Interviewer: The target is a bacterial 3-dehydroquinate dehydratase: MKIFVINGPNLNLLGEREPEIYGNQTLPEIENIITEHAKKLNNVQIEFYQSNHEGEIIDALHSHRECDGIIINAGALTHSSTAISDALQSIDLPAIEVHLSNTNARSEEWRHHSYLSPVCWGVIMGFGHLSYTAALDLLYERLSR

The starting design is a 91-residue minibinder: KNVVVLGGIKMPPEIDEETKEKVKKLLQEELKRRGADDITVEEVVAREEPEGLIQVIISAESEKARMVIILKKPSGSKISIEEVVDRILNF

Computed backbone of the complex, before any changes:
Amino acid sequence: MKIFVINGPNLNLLGEREPEIYGNQTLPEIENIITEHAKKLNNVQIEFYQSNHEGEIIDALHSHRECDGIIINAGALTHSSTAISDALQSIDLPAIEVHLSNTNARSEEWRHHSYLSPVCWGVIMGFGHLSYTAALDLLYERLSR
Amino acid sequence: KNVVVLGGIKMPPEIDEETKEKVKKLLQEELKRRGADDITVEEVVAREEPEGLIQVIISAESEKARMVIILKKPSGSKISIEEVVDRILNF
């Protein structure tokens, strides 16, 4: 089973800035936690990708058409990118949108809307790294029947 | 004996650093042969699992991506270097 985990803008700075919102974990630390969690699953391959550039995110989605499922945290592009939404719809893979924080609890109104949620199986937010590991479990369970 | 054989190298659950480096070298040589000079094999691990299974974990990275392959195989299984590199390159 091949799972593609993609992180958008500024997620490369996790653990360095705004720890009261995003926690103290770095992106490599979260990737390690996801990998440890995956060890209890059978025959899983995971690719982690991060980019600050919308075009690179779209190209990465296109090049991963043959994976079994997607876990996506597009950062702020979640709230602004119809282009990423169209890319997800076009590749037509099982996808789960994730966030470390609860974006509906943020003060900025623009964080309350997602362009990605309509083209995903679901959304998991507000649980820190557990948003990612829960998404992995959900993909694994539903894709394994 | 509880081993998985990767590219002709015996990988018991507690592989030493010398064995890890031998496997990494074979994987790096095959990656280079296929023109993937931008990919580095970062870790090779074998660990014991219940019921006579051995888990093999291989991680590789490039400038923008990290790939992790987790396989559970019966003791005595053989895995080719080419199969592992195919999984790295065909993600």
């Amino acid at each position: 089973m091949k799972i593609f985990v993609i992180n958008g803008p500024n997620l490369n700075l996790l653990g360095e800035r705004e720890p009261e919102i995003y926690g103290n974990q770095t992106l490599p630390e979260i990737e390690n936690i996801i990998t440890e969690h995956a060890k209890k699953l059978n025959n899983v391959q995971i690719e982690f990708y991060q980019s600050n550039h919308e075009g690179e995110i779209i190209d990465a989605l296109h090049s991963h058409r043959e994976c079994d499922g997607i876990i996506i945290n597009a950062g702020a592009l979640t709230h602004s990118s119809t282009a990423i939404s169209d890319a997800l719809q076009s590749i037509d893979l099982p996808a789960i949108e994730v966030h470390l924080s609860n974006t509906n609890a943020r003060s900025e109104e623009w964080r309350h809307h997602s362009y990605l949620s309509p083209v995903c199986w679901g959304v998991i937010m507000g649980f820190g790294h557990l948003s990612y590991t829960a998404a992995l479990d959900l993909l694994y369970e539903r894709l394994s029947r | 004996k509880n081993v998985v054989v990767l590219g002709g190298i015996k990988m018991p659950p507690e592989i030493d650093e010398e064995t890890k480096e031998k496997v990494k070298k074979l994987l790096q040589e095959e990656l280079k042969r296929r023109g993937a000079d931008d990919i580095t094999v970062e870790e090779v691990v074998a660990r014991e699992e219940p019921e006579g299974l051995i888990q093999v974990i291989i991680s590789a990275e490039s400038e923008k991506a990290r790939m992790v392959i987790i396989l559970k195989k019966p003791s005595g299984s053989k895995i080719s270097i080419e199969e592992v590199v195919d999984r790295i390159l065909n993600f």

How does it sit on the target?

Designer: Every structure and binding outcome here comes from computation, not from measurement. The binder's fifth strand pairs with a target strand, its R66, V68 and I70 making backbone hydrogen bonds to target F48, I46 and V44. Binder R47, Q55 and I57 gather around K39 on a target helix, while binder K64 forms a salt bridge with target E56. At the binder's tail, F91 nestles among target residues including I3, I46 and H64.

Interviewer: The first step makes the binder swaps V3Y, E43D and K73R. What happens?

Designer: Predicted binding is improved, and all three carry forward. Binder K73 has no lasting contact, whereas the longer arginine hydrogen-bonds to target N43. The other two positions stay off the interface, so arginine is the likeliest contributor, though it isn't tested alone.

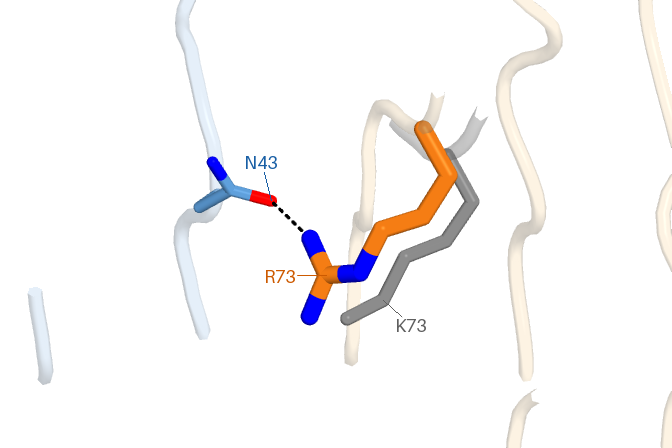
Binder swap K73R beside target N43, with the old side chain gray, the new one orange and the target blue. In every panel, a dashed line is a polar contact in that particular model; the description keeps to bonds found in a majority of the models.

Interviewer: What about R47Q, R66P and F91W?

Designer: That is a large predicted loss, with no reliable placement of the binder. Binder R66 bonds to target N32 and the F48 backbone, and proline, lacking an amide hydrogen, may break that strand pairing. Tryptophan may also crowd the site of binder F91, obscuring any benefit from removing a positive charge near target K39.

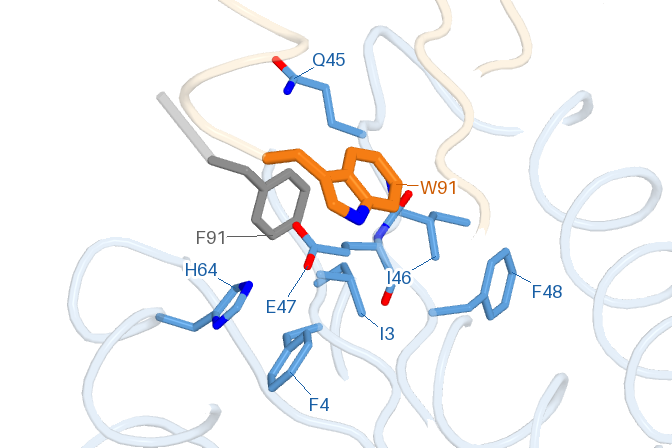
F91W overlaid on the earlier pose, among target I3, F4, I46 and H64.

Interviewer: And V5I, I15S and R47E?

Designer: These are predicted to strengthen binding, and they join the best design so far. Binder R47, on the third strand, puts a positive charge beside target K39; glutamate turns that repulsion into a salt bridge. This plausibly outweighs binder Q55 losing its hydrogen bond to the K39 backbone. The other swaps make no lasting contact.

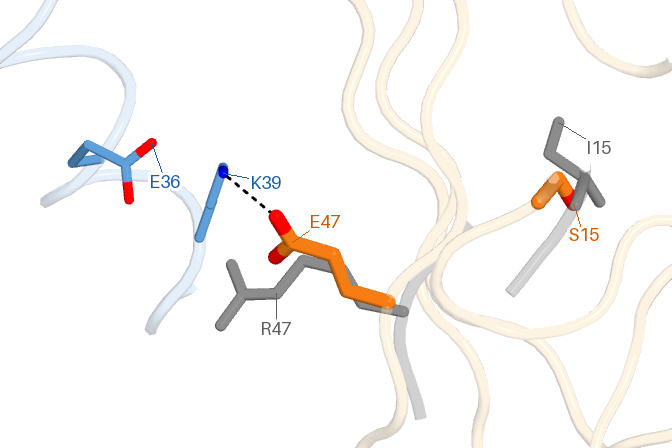
R47E and I15S, shown with target E36 and K39.

Interviewer: How do R66D, V68D, I79F and F91W fare?

Designer: The variant is predicted to bind far worse, and its position is too uncertain to read contacts from. Binder R66 and V68 normally rest against target F48 and T35. Aspartate is short, charged and a poor strand former, so two of them may undermine the paired edge.

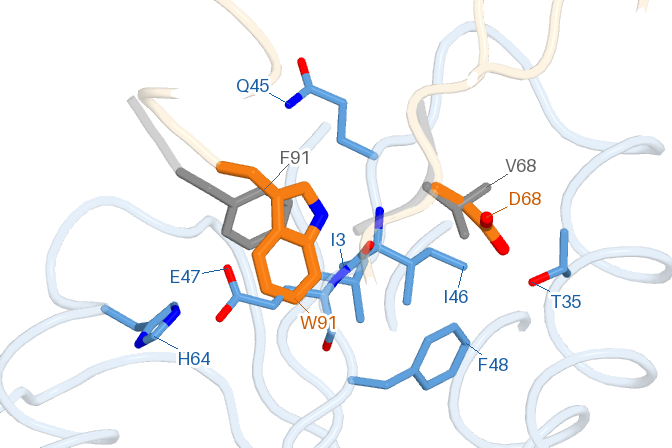
F91W and V68D overlaid on the earlier pose, near target I3, T35, I46 and H64.

Interviewer: Suppose the swaps are K64I, R66F, V68I and F91Y.

Designer: Predicted binding is sharply reduced, and no dependable complex emerges. Isoleucine cannot keep binder K64's salt bridge to target E56, nor phenylalanine R66's hydrogen bond to target N32. Added bulk at binder positions 68 and 91 could contribute too.

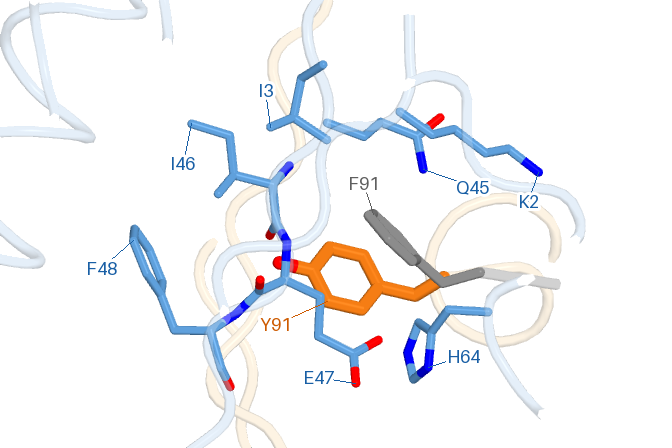
F91Y overlaid on the earlier pose, among target K2, I3, I46 and H64.

Interviewer: What comes of R66I, V68H and K72E?

Designer: A large predicted loss. The histidine gains a hydrogen bond to target T35, but the isoleucine loses target N32, and the glutamate gives up binder K72's bonds to target L41 and N43. Binder I70 also unpairs from target V44, and binder R73 releases N43, suggesting that this end of the strand peels away.

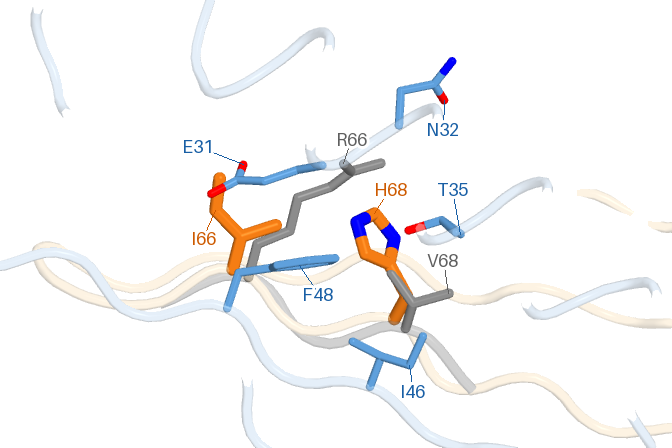
V68H and R66I with target N32, T35, I46 and F48.

Interviewer: How about A65G, I70A and R73G?

Designer: By the model, this variant is far less likely to bind, and it finds no clear seat. Alanine probably cannot fill binder I70's space against target A38 and K39. The glycines remove side chains that touch target E47 and N43, and may loosen the strand.

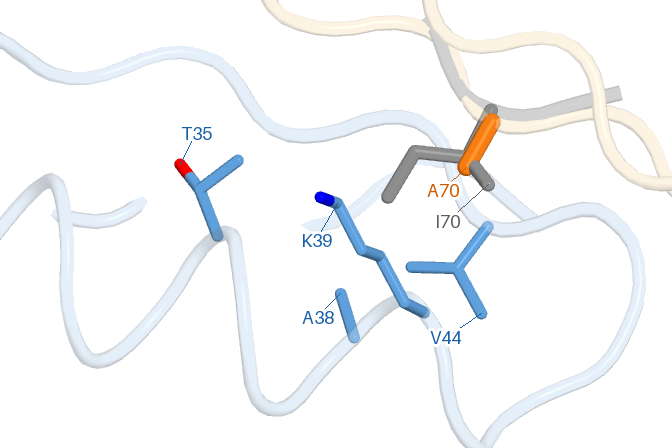
I70A with target T35, A38, K39 and V44.

Interviewer: What do V68L, R73N and N90E do?

Designer: They are predicted to weaken binding greatly. Leucine adds packing against target I46, and glutamate trades a backbone hydrogen bond with target K2 for a salt bridge. But asparagine loses the link to target N43, and binder F91 slips away from target K2, I3 and H64. The new contacts apparently cannot repay those losses.

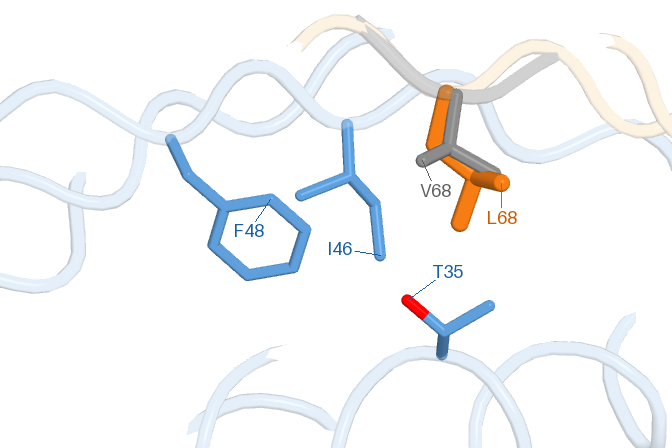
V68L with target T35, I46 and F48.

Interviewer: And Q55E, V68E and K72R?

Designer: Predicted binding is much reduced, leaving no trustworthy arrangement. Glutamate near target K39 looks reasonable, and arginine keeps the charge beside target L41 and N43. I suspect the acid replacing binder V68 against target T35, but this step cannot separate them.

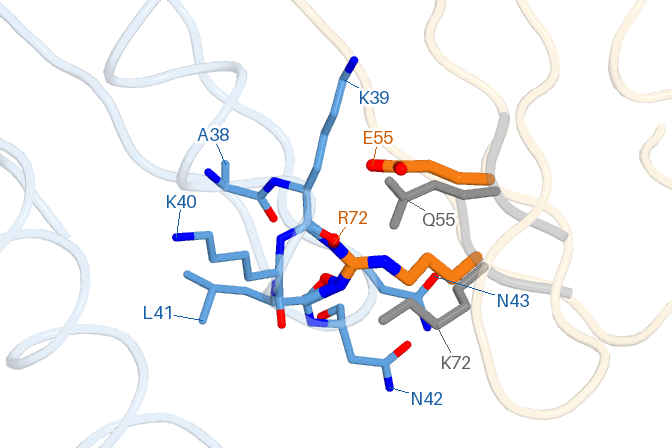
K72R and Q55E with target K39, L41, N42 and N43.

Interviewer: What follows from Q55K, I57V, I70V and R73L?

Designer: The design is predicted to bind far worse. Binder V70 keeps its backbone bond to target V44 but, one carbon smaller, no longer touches target A38 and K39. Leucine drops the hydrogen bond to target N43. Binder K55 and V57 both still touch K39, and the lysine bonds to its backbone, though it also brings a like charge.

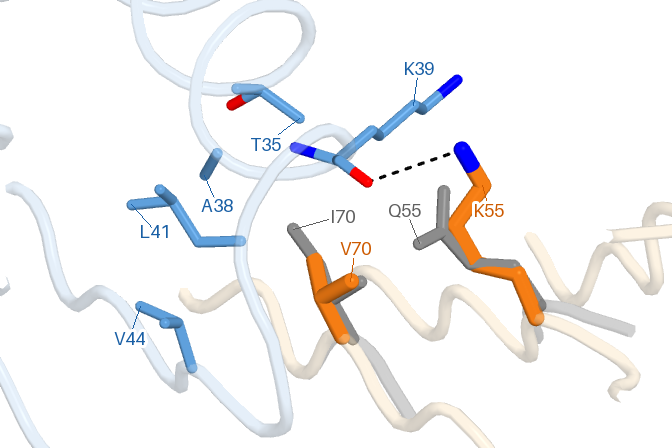
I70V and Q55K with target A38, K39 and V44.

Interviewer: Take E49G, R66K, I70L and R87V.

Designer: Predicted binding is reduced. Binder K66 and L70 preserve their predecessors' contacts, and position 49 is off the interface. Valine on the second helix, however, loses binder R87's hydrogen bonds to target Q45. Packing also thins around binder V68 and F91, so the cost may be shared.

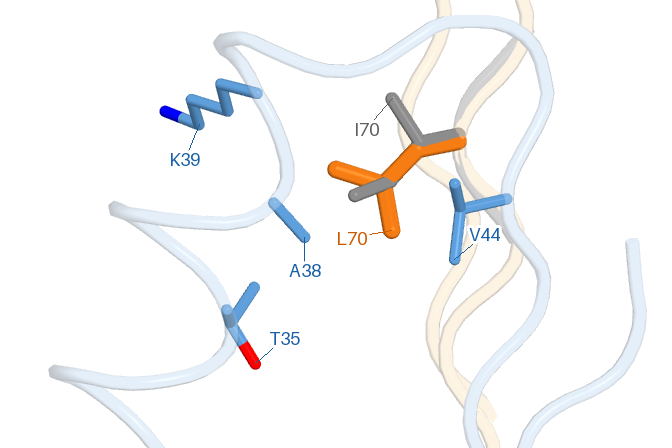
I70L with target T35, A38, K39 and V44.

Interviewer: Where do V68Q, L71Y and K72L lead?

Designer: Predicted binding is essentially unchanged, and the swaps aren't kept. The binder shifts: its Q68 pairs with target F48 instead of I46, and its L72 lies against target Q45 instead of bonding to L41 and N43. New contacts with target S51 and H53 may offset the packing lost at target K39.

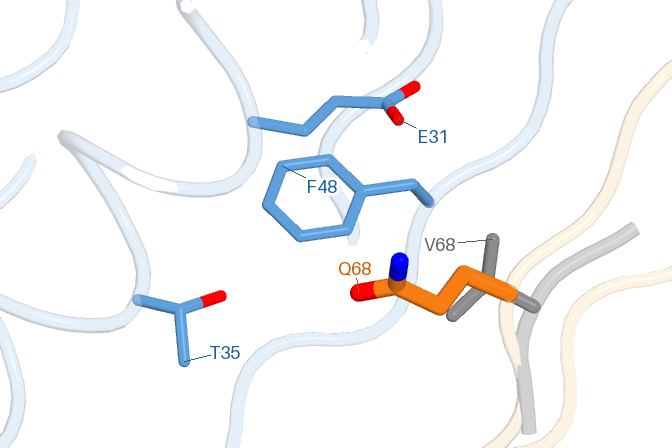
V68Q with target E31, T35 and F48, the old binder overlaid on the new pose.

Interviewer: What about E47N, I57V, R66L and K72E?

Designer: They bring a large predicted loss, with no convincing docked structure. Asparagine cannot form binder E47's salt bridge to target K39, and leucine cannot replace R66's hydrogen bond to target N32. Glutamate, unlike binder K72, has no side-chain donor for the target L41 backbone. Any of these could matter.

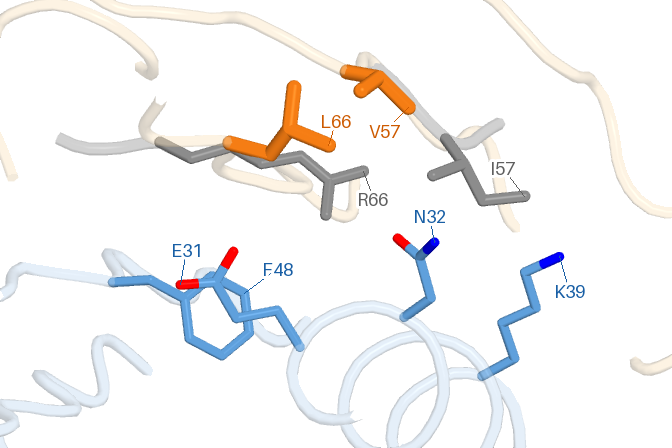
R66L and I57V overlaid on the earlier pose, near target E31, N32, K39 and F48.

Interviewer: And V68L, I70A, K72L and R87K?

Designer: This combination is much less likely to bind, by the model, and its placement is unresolved. The swaps alter side chains facing target T35, A38, L41 and Q45. Every step that shrinks binder I70 fares badly, hinting that its bulk matters, though other swaps always accompany it.

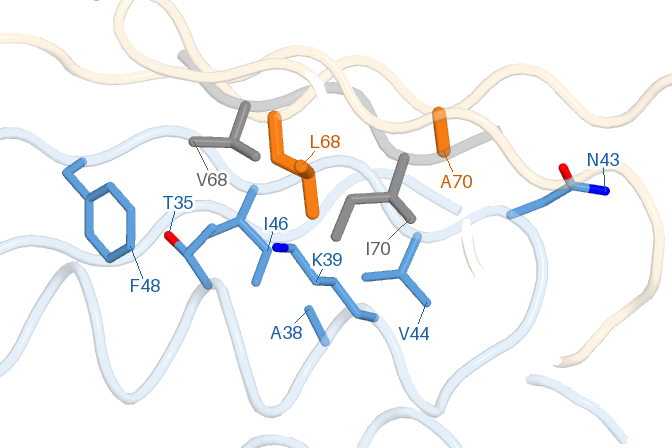
V68L and I70A with target T35, A38, K39, V44 and I46.

Interviewer: How do K64E, R87M and F91S turn out?

Designer: They are predicted to weaken binding. Glutamate loses the salt bridge to target E56, and methionine the hydrogen bonds to target Q45. Serine makes a backbone hydrogen bond with target H64 but surrenders most of the phenyl ring's packing, probably a poor exchange.

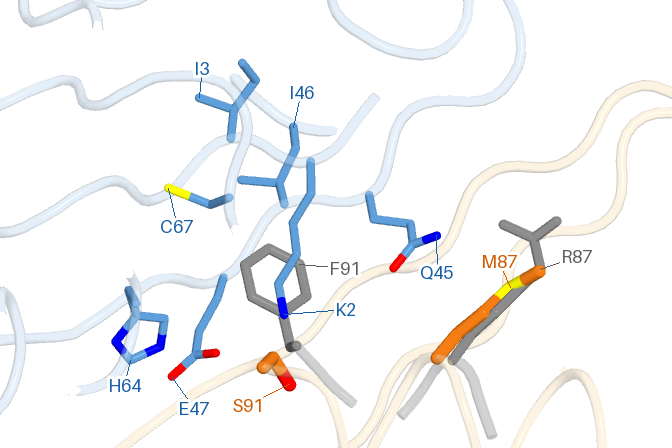
F91S and R87M with target I3, Q45, E47 and H64.

Interviewer: What happens with S62T, L71K and R73K?

Designer: The variant is predicted to bind worse. Binder position 62 stays clear of the target, and position 71 still only grazes target N43. Returning to lysine at 73 removes the hydrogen bond to N43, which supports the reading of the first step.

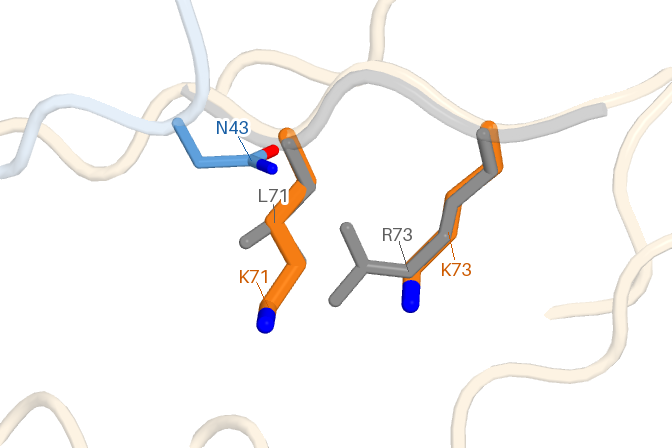
L71K and R73K beside target N43.

Interviewer: And A46V, E61R, L71M and I88L?

Designer: That is a predicted gain, and the swaps are kept. Binder E61, on the fourth strand, has no stable partner, while arginine forms a salt bridge with target E31. Binder R66 also bridges to E31, binder Q55 regains the target K39 backbone, and binder F91 reaches target C67. The charge reversal is the likeliest cause, since binder V46 has no lasting contact and M71 and L88 only brush the target, though indirect effects remain possible.

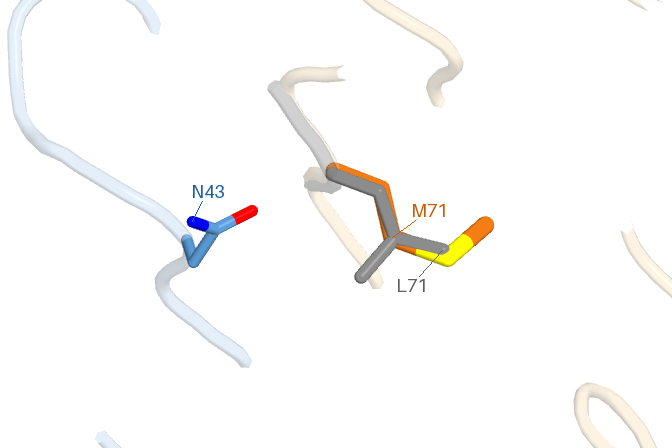
L71M beside target N43.

Interviewer: Which design is best overall?

Designer: The one just made, which is predicted to bind far better than the start. It carries V3Y, V5I, I15S, E43D, A46V, R47E, E61R, L71M, K73R and I88L: KNYVILGGIKMPPESDEETKEKVKKLLQEELKRRGADDITVEDVVVEEEPEGLIQVIISARSEKARMVIIMKRPSGSKISIEEVVDRLLNF

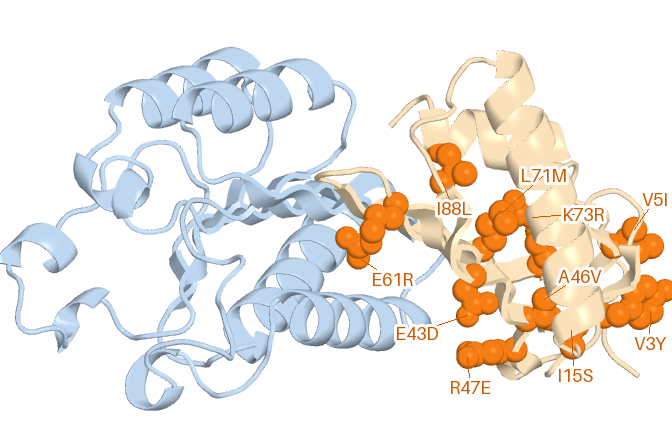
The whole final complex, with the target pale blue, the binder pale orange and side chains that differ from the start as orange spheres.

Interviewer: So what does this target want from a binder?

Designer: The predictions favor a strand paired along target V44, I46 and F48, backed by well-fitted hydrophobic side chains: valine at binder 68 against target T35, isoleucine at 70 against target A38 and K39, and phenylalanine at 91 among target I3, I46 and H64.

Around that core they favor complementary charges, with binder E47 facing target K39, binder R61 and R66 facing target E31, and binder K64 facing target E56. Long hydrogen-bond donors suit the rest: binder K72 and R73 at the target's L41 to N43 loop, and binder R87 beside target Q45.

They disfavor proline, glycine or acids in the pairing strand, a smaller side chain at binder 70, replacing binder F91, and like charges facing each other. Because the swaps come in groups, each of these preferences is an inference.